Shaping an antibody Fv against a DUF6471 domain

An arginine in a loop was the most distinctive residue of the chosen site on the DUF6471 domain-containing protein from Erythrobacteraceae. Beside it lay a helical stretch rich in glutamate. All structures and outcomes described here were predicted by computation, and none was measured.

The target sequence was: MANDEKVWEALAKNTLRAAMMQRGVSYAVLAERLEEIGVRDNEVNLRNKVARGRFTAVFLMQCLKALDAEWIHIPGSLDEATGKQGAQHLAKKSRTPD

The starting antibody Fv was: VH: EVKLEESGGGLVQPGGSMKLSCVASGFSVFFGINNWVRQSPEKGLDWVAEIAQQGDNLVTHYAESVKGRFTISRDDSKNSVYLQMNNLRPEDTGIYYCTPMYKFIIYWGQGTLVTVSA VL: DVVMTQTPLSLPVSLGDQASISCRSSQSLLREDGPERLHWFLQKPGQSPKLLIYKVSNRASGVPERFSGSGSGTDFTLKISRVEAEDLGVYFCSQTLGYELTFGGGTKLEIK

Predicted starting complex, target first:
Amino acid sequence: MANDEKVWEALAKNTLRAAMMQRGVSYAVLAERLEEIGVRDNEVNLRNKVARGRFTAVFLMQCLKALDAEWIHIPGSLDEATGKQGAQHLAKKSRTPD
Amino acid sequence: EVKLEESGGGLVQPGGSMKLSCVASGFSVFFGINNWVRQSPEKGLDWVAEIAQQGDNLVTHYAESVKGRFTISRDDSKNSVYLQMNNLRPEDTGIYYCTPMYKFIIYWGQGTLVTVSA
Amino acid sequence: DVVMTQTPLSLPVSLGDQASISCRSSQSLLREDGPERLHWFLQKPGQSPKLLIYKVSNRASGVPERFSGSGSGTDFTLKISRVEAEDLGVYFCSQTLGYELTFGGGTKLEIK
Repeated sequence: MANDEKVWEALAKNTLRAAMMQRGVSYAVLAERLEEIGVRDNEVNLRNKVARGRFTAVFLMQCLKALDAEWIHIPGSLDEATGKQGAQHLAKKSRTPD
Repeated sequence: EVKLEESGGGLVQPGGSMKLSCVASGFSVFFGINNWVRQSPEKGLDWVAEIAQQGDNLVTHYAESVKGRFTISRDDSKNSVYLQMNNLRPEDTGIYYCTPMYKFIIYWGQGTLVTVSA
Repeated sequence: DVVMTQTPLSLPVSLGDQASISCRSSQSLLREDGPERLHWFLQKPGQSPKLLIYKVSNRASGVPERFSGSGSGTDFTLKISRVEAEDLGVYFCSQTLGYELTFGGGTKLEIK
């Protein structure tokens, strides 16, 4: 139960982190872009919220909109999601969007 | 076209209360950083308060001169922003504008006059 | 607390003249992803303020090309290349670096 939650939290964290990295967007810049679409936040709060991997779907959508992301990549394995090769169990293979 | 209509201003005695309303059309207050700004000859343009989205919650901020006396709120179903003003003082006199911001475009209503005088 | 200082307070001009208005902030208005959070508004007589220029140099919808903004850091300028009668009013600069908006004291453009 607890291990399953940490694995899913890591997947959520790394999915959003990857979208930011792919676009060269720091937490400071993300906060500015969120402000442009009417959402207040700050670098420290964003970093902490993303790091926990327990953010809401609403928050995720706000961040993706601020990134101008039409698509996101969901890592295909827990090793990819966590940056380790040891999470080969339980990982649901992600579907790559077109 | 974005349109904003402020209402609820008038004459009130010091220590009194008043509630201002701003009804928006052509724009959803849900997506704005919604502000009240006031204008007086003595102080010019003077920011009062904001209400905005933060995650799935609302966050508010107030000018120091109105903290504890004023409360900003919004009603998404009526596409409206409100300013409850309590313990009013003569220095609160001015024209109050609803000024939502979206993508750095700052919109202004026509304003509503608040006069605090004995 | 970001203080905005405008000069001049009053600017008399003839129609067709170029006009230049200065705005200075007490601290840099740049965030990590520029441009600076500096905006200009025009309040015509008897009307509410209206956005003229946002983020230093971007004209709001419907604003004529004779209006231009420039500057960086703490020093900003609004220019009107050829003043027309409809440009009469008070010009304000404002900053949105954080959640608190602060405004310059205004510059009254007077035609004559």

Binder residues are marked HC (heavy chain) or LC (light chain) and numbered sequentially along each chain, without an antibody numbering scheme. Initially, target Arg40 formed a salt bridge with HC Glu50, lay against HC Ile33 and HC Val59, and shared a backbone hydrogen bond with HC Gln53. LC Arg31 and LC Arg37 paired with target Glu35 and Glu32, respectively. Each variant was built on, and compared with, the best design so far, called the working design.

With HC Gln54Glu, predicted association with the target seemed to hold. The CDR-H2 glutamine had only grazed target Val39, Arg40 and Asp41. Glutamate rested against Arg40 without forming a salt bridge, while HC Val59 lost its contact there. The new charge brought no evident benefit and was not kept.

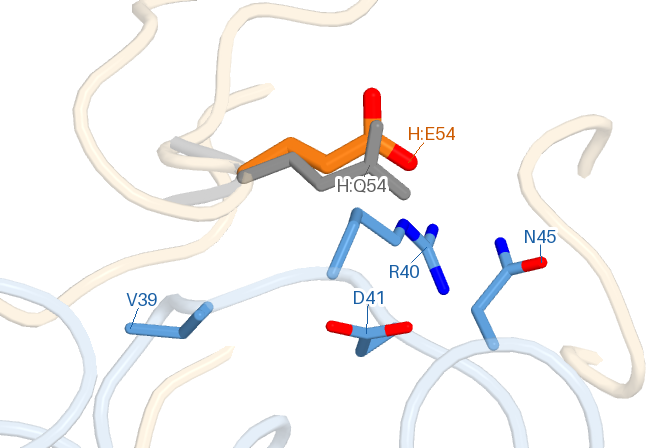
HC Gln54Glu is shown near target Val39, Arg40, Asp41 and Asn45, with the old side chain gray, the new one orange and target residues blue. Here and below, any dashes link polar atoms that lie close in one sampled model; the text follows the consensus of the predictions, so the two can differ.

HC Ala52Asp/HC Tyr102Leu/LC Arg37Ser was a large predicted regression from the working design. HC Ala52 had lain at the margin of target Gly38 and Arg40, HC Tyr102 had covered target Ile37, and LC Arg37 had paired with target Glu32. The variant could not be placed reliably and was dropped. Losing the salt bridge may have mattered, but no single replacement could be blamed.

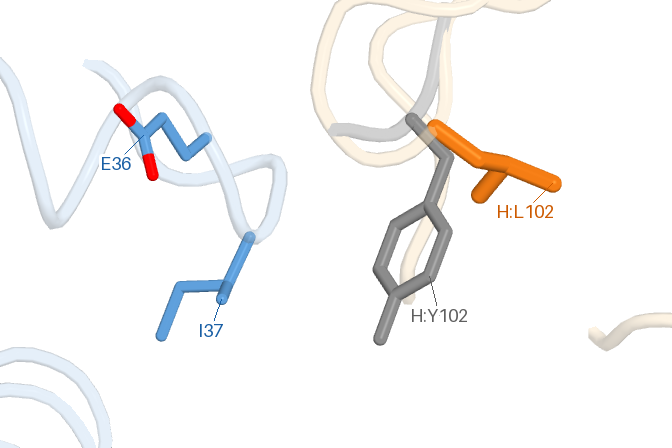
HC Tyr102Leu is overlaid on the earlier pose, beside target Glu36 and Ile37.

By the model's reckoning, HC Asn34Met was a stronger binder, and it became the working design. Neither side chain at this CDR-H1 position steadily touched the target. Elsewhere, HC Phe31 took over from HC Tyr102 against target Ile37, HC Gln53 gained a hydrogen bond to target Gln62, and HC Phe104 reached target Glu32. Methionine may have acted indirectly, by changing the packing beneath the loops.

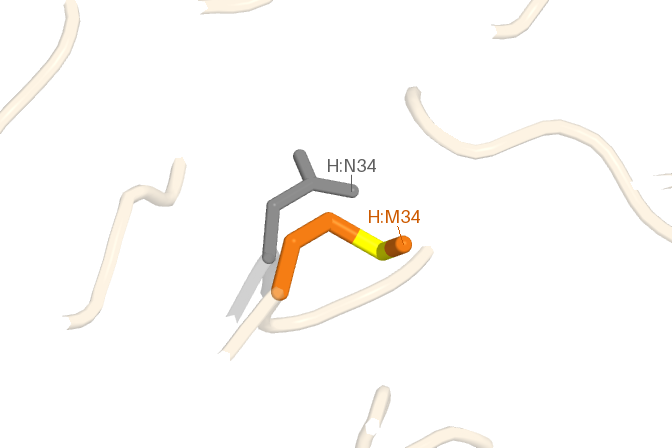
HC Asn34Met is shown with no target residue near enough to draw.

With HC Gly55Tyr, predicted association deteriorated sharply. The CDR-H2 glycine had hydrogen-bonded through its backbone to target Gln62, whereas the tyrosine variant had no dependable pose and was discarded. Glycine fits tight spaces and permits unusual backbone angles, and an aromatic ring could have interfered with either role.

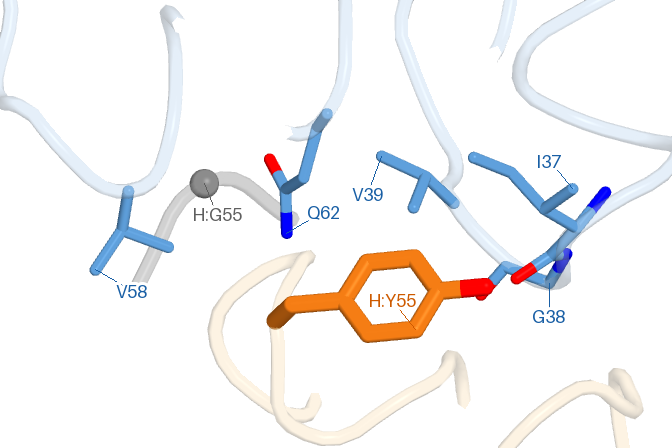
HC Gly55Tyr is overlaid on the earlier pose, among target Ile37, Gly38, Val39, Val58 and Gln62.

HC Asp56Tyr/HC Val59Ile/LC Glu32Tyr marked a steep predicted decline from the working design. The original residues had rested against target Val58, Arg40 and Ala28, respectively. All the replacements added bulk, so crowding was plausible, but without a trustworthy pose the cause could not be located. The set was rejected.

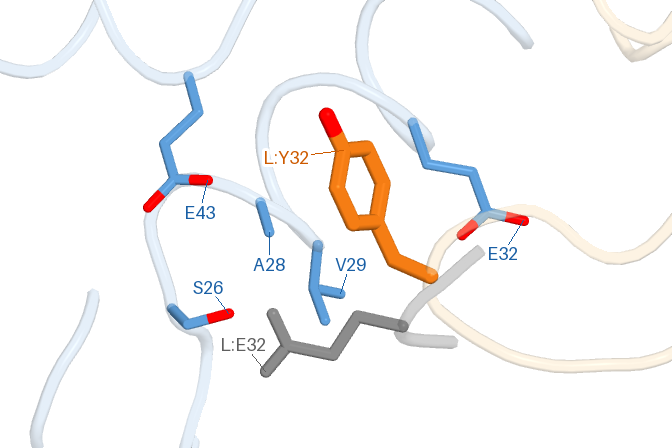
LC Glu32Tyr is shown with target Ser26, Ala28, Val29, Glu32 and Glu43.

The model rated LC Arg31Tyr about as good a binder as the working design. This CDR-L1 position gave up its salt bridge to target Glu35. In return, tyrosine lay against target Ala28 and Glu32 and hydrogen-bonded to the Ala28 backbone. The exchange appeared roughly even, and arginine stayed.

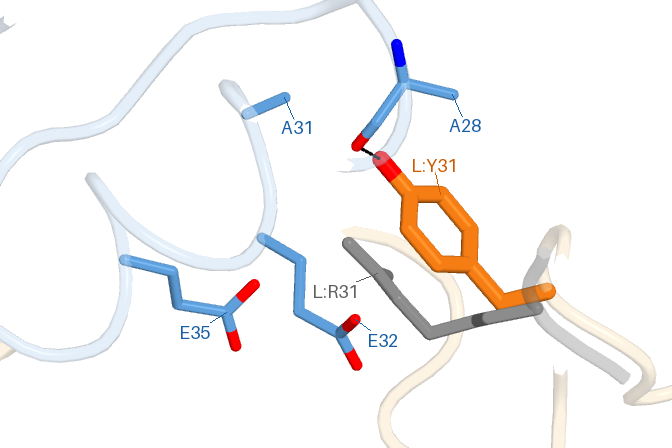
LC Arg31Tyr is shown with target Ala28, Ala31, Glu32 and Glu35.

With LC Glu32Tyr alone, predicted association seemed steady. Glutamate had touched target Ala28, and the ring extended that contact to target Ala31, Asn42 and Glu43, without earning a place in the working design. Its tolerance here suggested that the earlier triple variant had suffered from its HC replacements or from the combination.

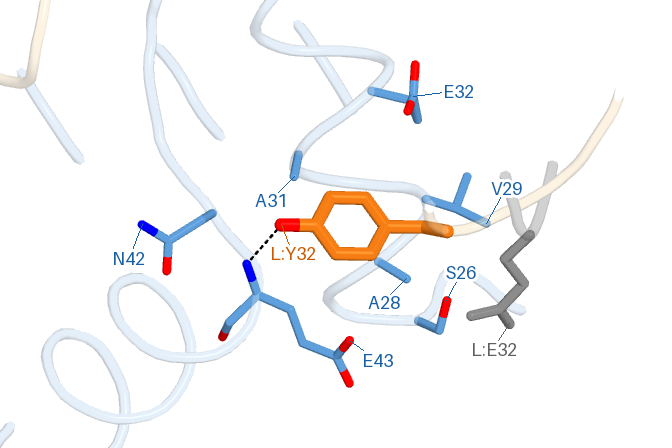
LC Glu32Tyr is shown with target Ala28, Ala31, Asn42, Glu43 and neighboring residues.

LC Glu32Ser amounted to no appreciable predicted change from the working design. The short serine only brushed target Ala28. Since larger and smaller neutral side chains both served about as well, this position probably contributed little, and glutamate was retained.

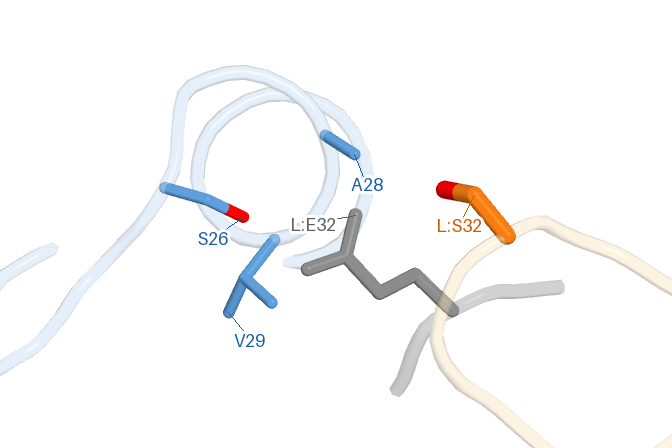
LC Glu32Ser is shown with target Ser26, Ala28 and Val29.

By the model's estimate, HC Lys103Tyr was a weaker binder. The CDR-H3 lysine had scarcely met target Glu36, whereas tyrosine lay against Glu36 and Ile37 and made a backbone hydrogen bond with Glu36. Although other contacts also appeared, HC Phe31 lost its contact with target Ile37 and its backbone bond to target Gly38, and HC Gln53 lost its bond to target Gln62. These losses may have outweighed the gains, and lysine stayed.

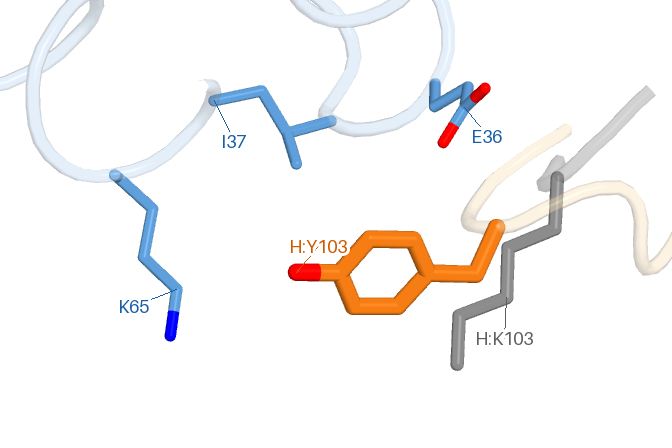
HC Lys103Tyr is shown with target Glu36, Ile37 and Lys65.

With HC Gln54Asn, predicted association improved, and the replacement joined the working design. Where glutamine had skimmed target Val39 and Arg40, asparagine hydrogen-bonded to the Arg40 backbone and to target Asp41 and Lys49. An amide can both donate and accept hydrogen bonds. The shorter side chain apparently positioned it well, offering a fit that neither glutamine nor glutamate had achieved.

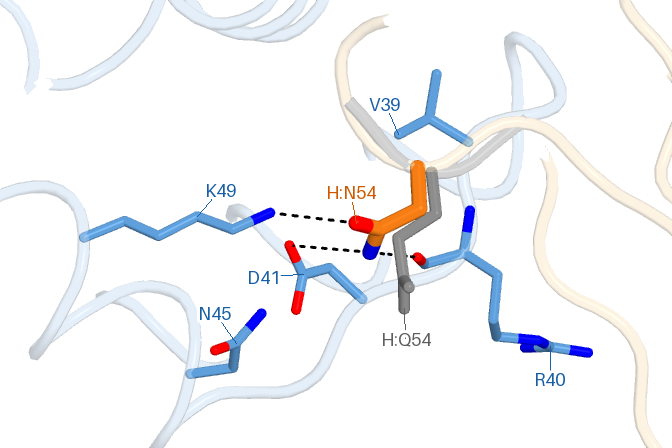
HC Gln54Asn is shown with target Val39, Arg40, Asp41, Asn45 and Lys49.

HC Ile33Val was a predicted step back from the working design. The CDR-H1 isoleucine had spanned target Glu35, Gly38 and Arg40, but valine reached only Gly38. Charged side chains have hydrocarbon stems that offer packing surface, and valine was probably too short to use them. Isoleucine was kept.

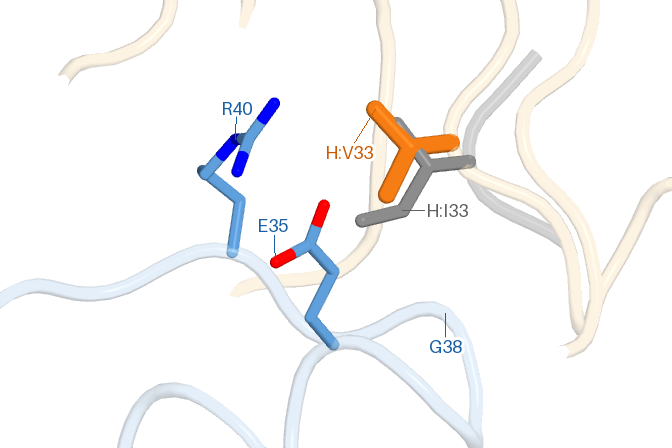
HC Ile33Val is shown with target Glu35, Gly38 and Arg40.

In the model, HC Gly32Ala bound about as well as the working design. Both residues made only glancing contact with target Gly38. LC Glu32 gained a hydrogen bond to target Ser26, while HC Ile33 lost touch with target Arg40. The methyl group seemed tolerable but was not adopted from this variant.

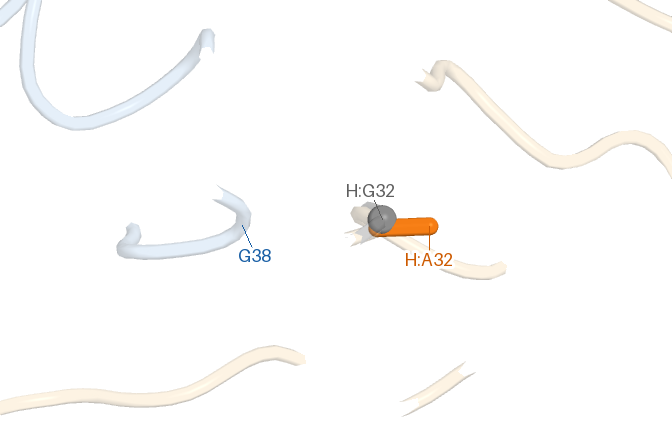
HC Gly32Ala is shown beside target Gly38.

With HC Gly55Leu, predicted association fell steeply. No reliable pose emerged to preserve the glycine's backbone bond to target Gln62, and the variant was dropped. Aliphatic and aromatic replacements had now fared alike, consistent with a need for minimal size or glycine's backbone freedom.

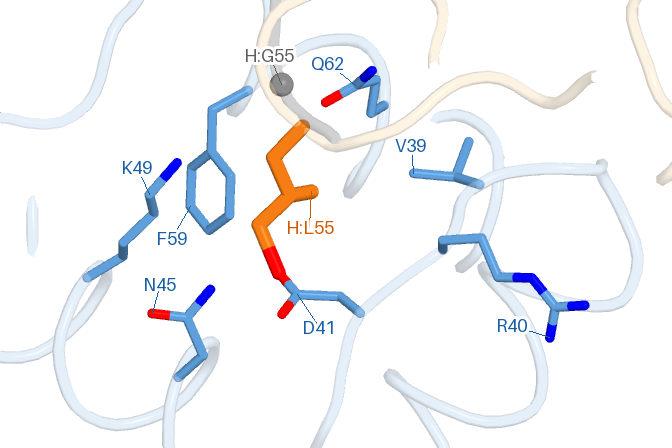
HC Gly55Leu is shown with target Val39, Arg40, Lys49, Gln62 and neighboring residues.

HC Glu50Gln registered as a predicted regression from the working design. The CDR-H2 salt bridge to target Arg40 became a hydrogen bond. Because the two side chains are nearly the same size, the loss pointed to the value of the negative charge, and glutamate remained.

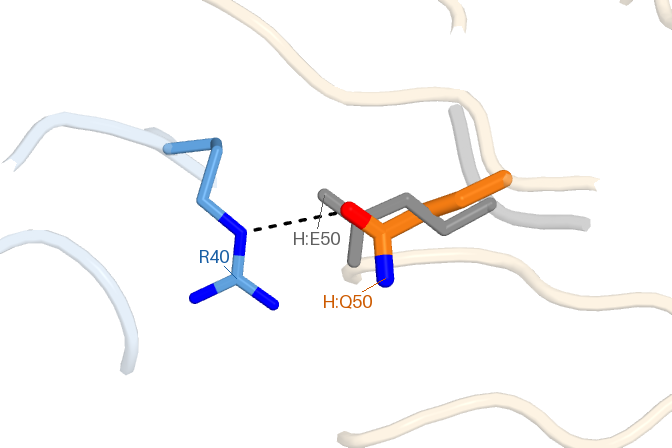
HC Glu50Gln is shown beside target Arg40.

By the model's reckoning, HC Gly32Ala/HC Phe104Gly/LC Leu30Ala was a stronger binder, and all three replacements were carried forward. HC position 32 still grazed target Gly38, HC position 104 gave up most of its contact with target Glu36, and LC position 30 made no steady contact in either form. HC Met101 now met target Glu35 and LC Tyr99 met target Arg40, while HC Phe31 and HC Gln53 lost contacts with target Ile37. Removing bulk may have let the loops settle differently. HC Gly32Ala had been neutral alone, and the gain could not be assigned to any one replacement.

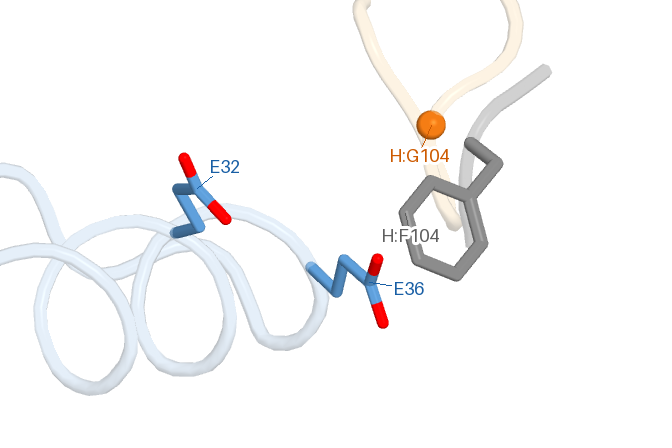
HC Phe104Gly is shown with target Glu32 and Glu36.

The best design overall therefore carried HC Gly32Ala/HC Asn34Met/HC Gln54Asn/HC Phe104Gly/LC Leu30Ala. It was predicted to bind far better than the starting Fv, although confidence in its interface was only moderate.

Its sequence was: VH: EVKLEESGGGLVQPGGSMKLSCVASGFSVFFAIMNWVRQSPEKGLDWVAEIAQNGDNLVTHYAESVKGRFTISRDDSKNSVYLQMNNLRPEDTGIYYCTPMYKGIIYWGQGTLVTVSA VL: DVVMTQTPLSLPVSLGDQASISCRSSQSLAREDGPERLHWFLQKPGQSPKLLIYKVSNRASGVPERFSGSGSGTDFTLKISRVEAEDLGVYFCSQTLGYELTFGGGTKLEIK

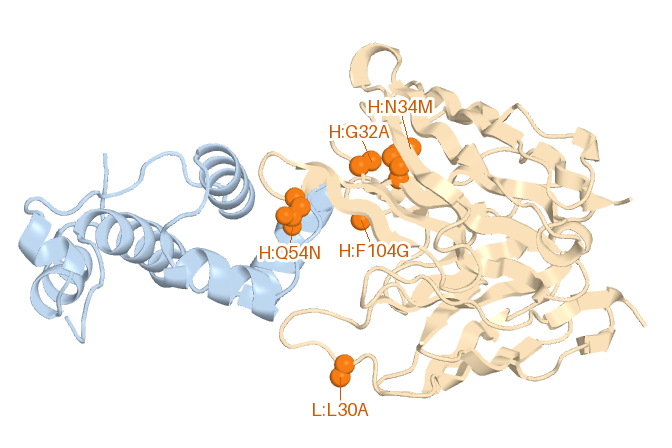
The final complex is shown with the target pale blue, the binder pale orange and the side chains that differ from the start as orange spheres.

The predictions favored a binder organized around target Arg40, with a negative charge at HC 50, isoleucine's reach at HC 33, and backbone hydrogen bonds from HC 31 and HC 53 to the target loop. They favored a short amide at HC 54 for target Asp41 and Lys49, glycine at HC 55 beside target Gln62, and methionine at HC 34 behind the interface. LC arginines complemented target Glu32 and Glu35, although tyrosine served about equally at LC 31 and LC 32 was permissive. Smaller residues at HC 104 and LC 30 were supported only in combination. The changes to avoid were bulk at HC 55, neutralizing HC 50, shortening HC 33, and tyrosine at HC 103, where closer local contact came with a poorer prediction overall.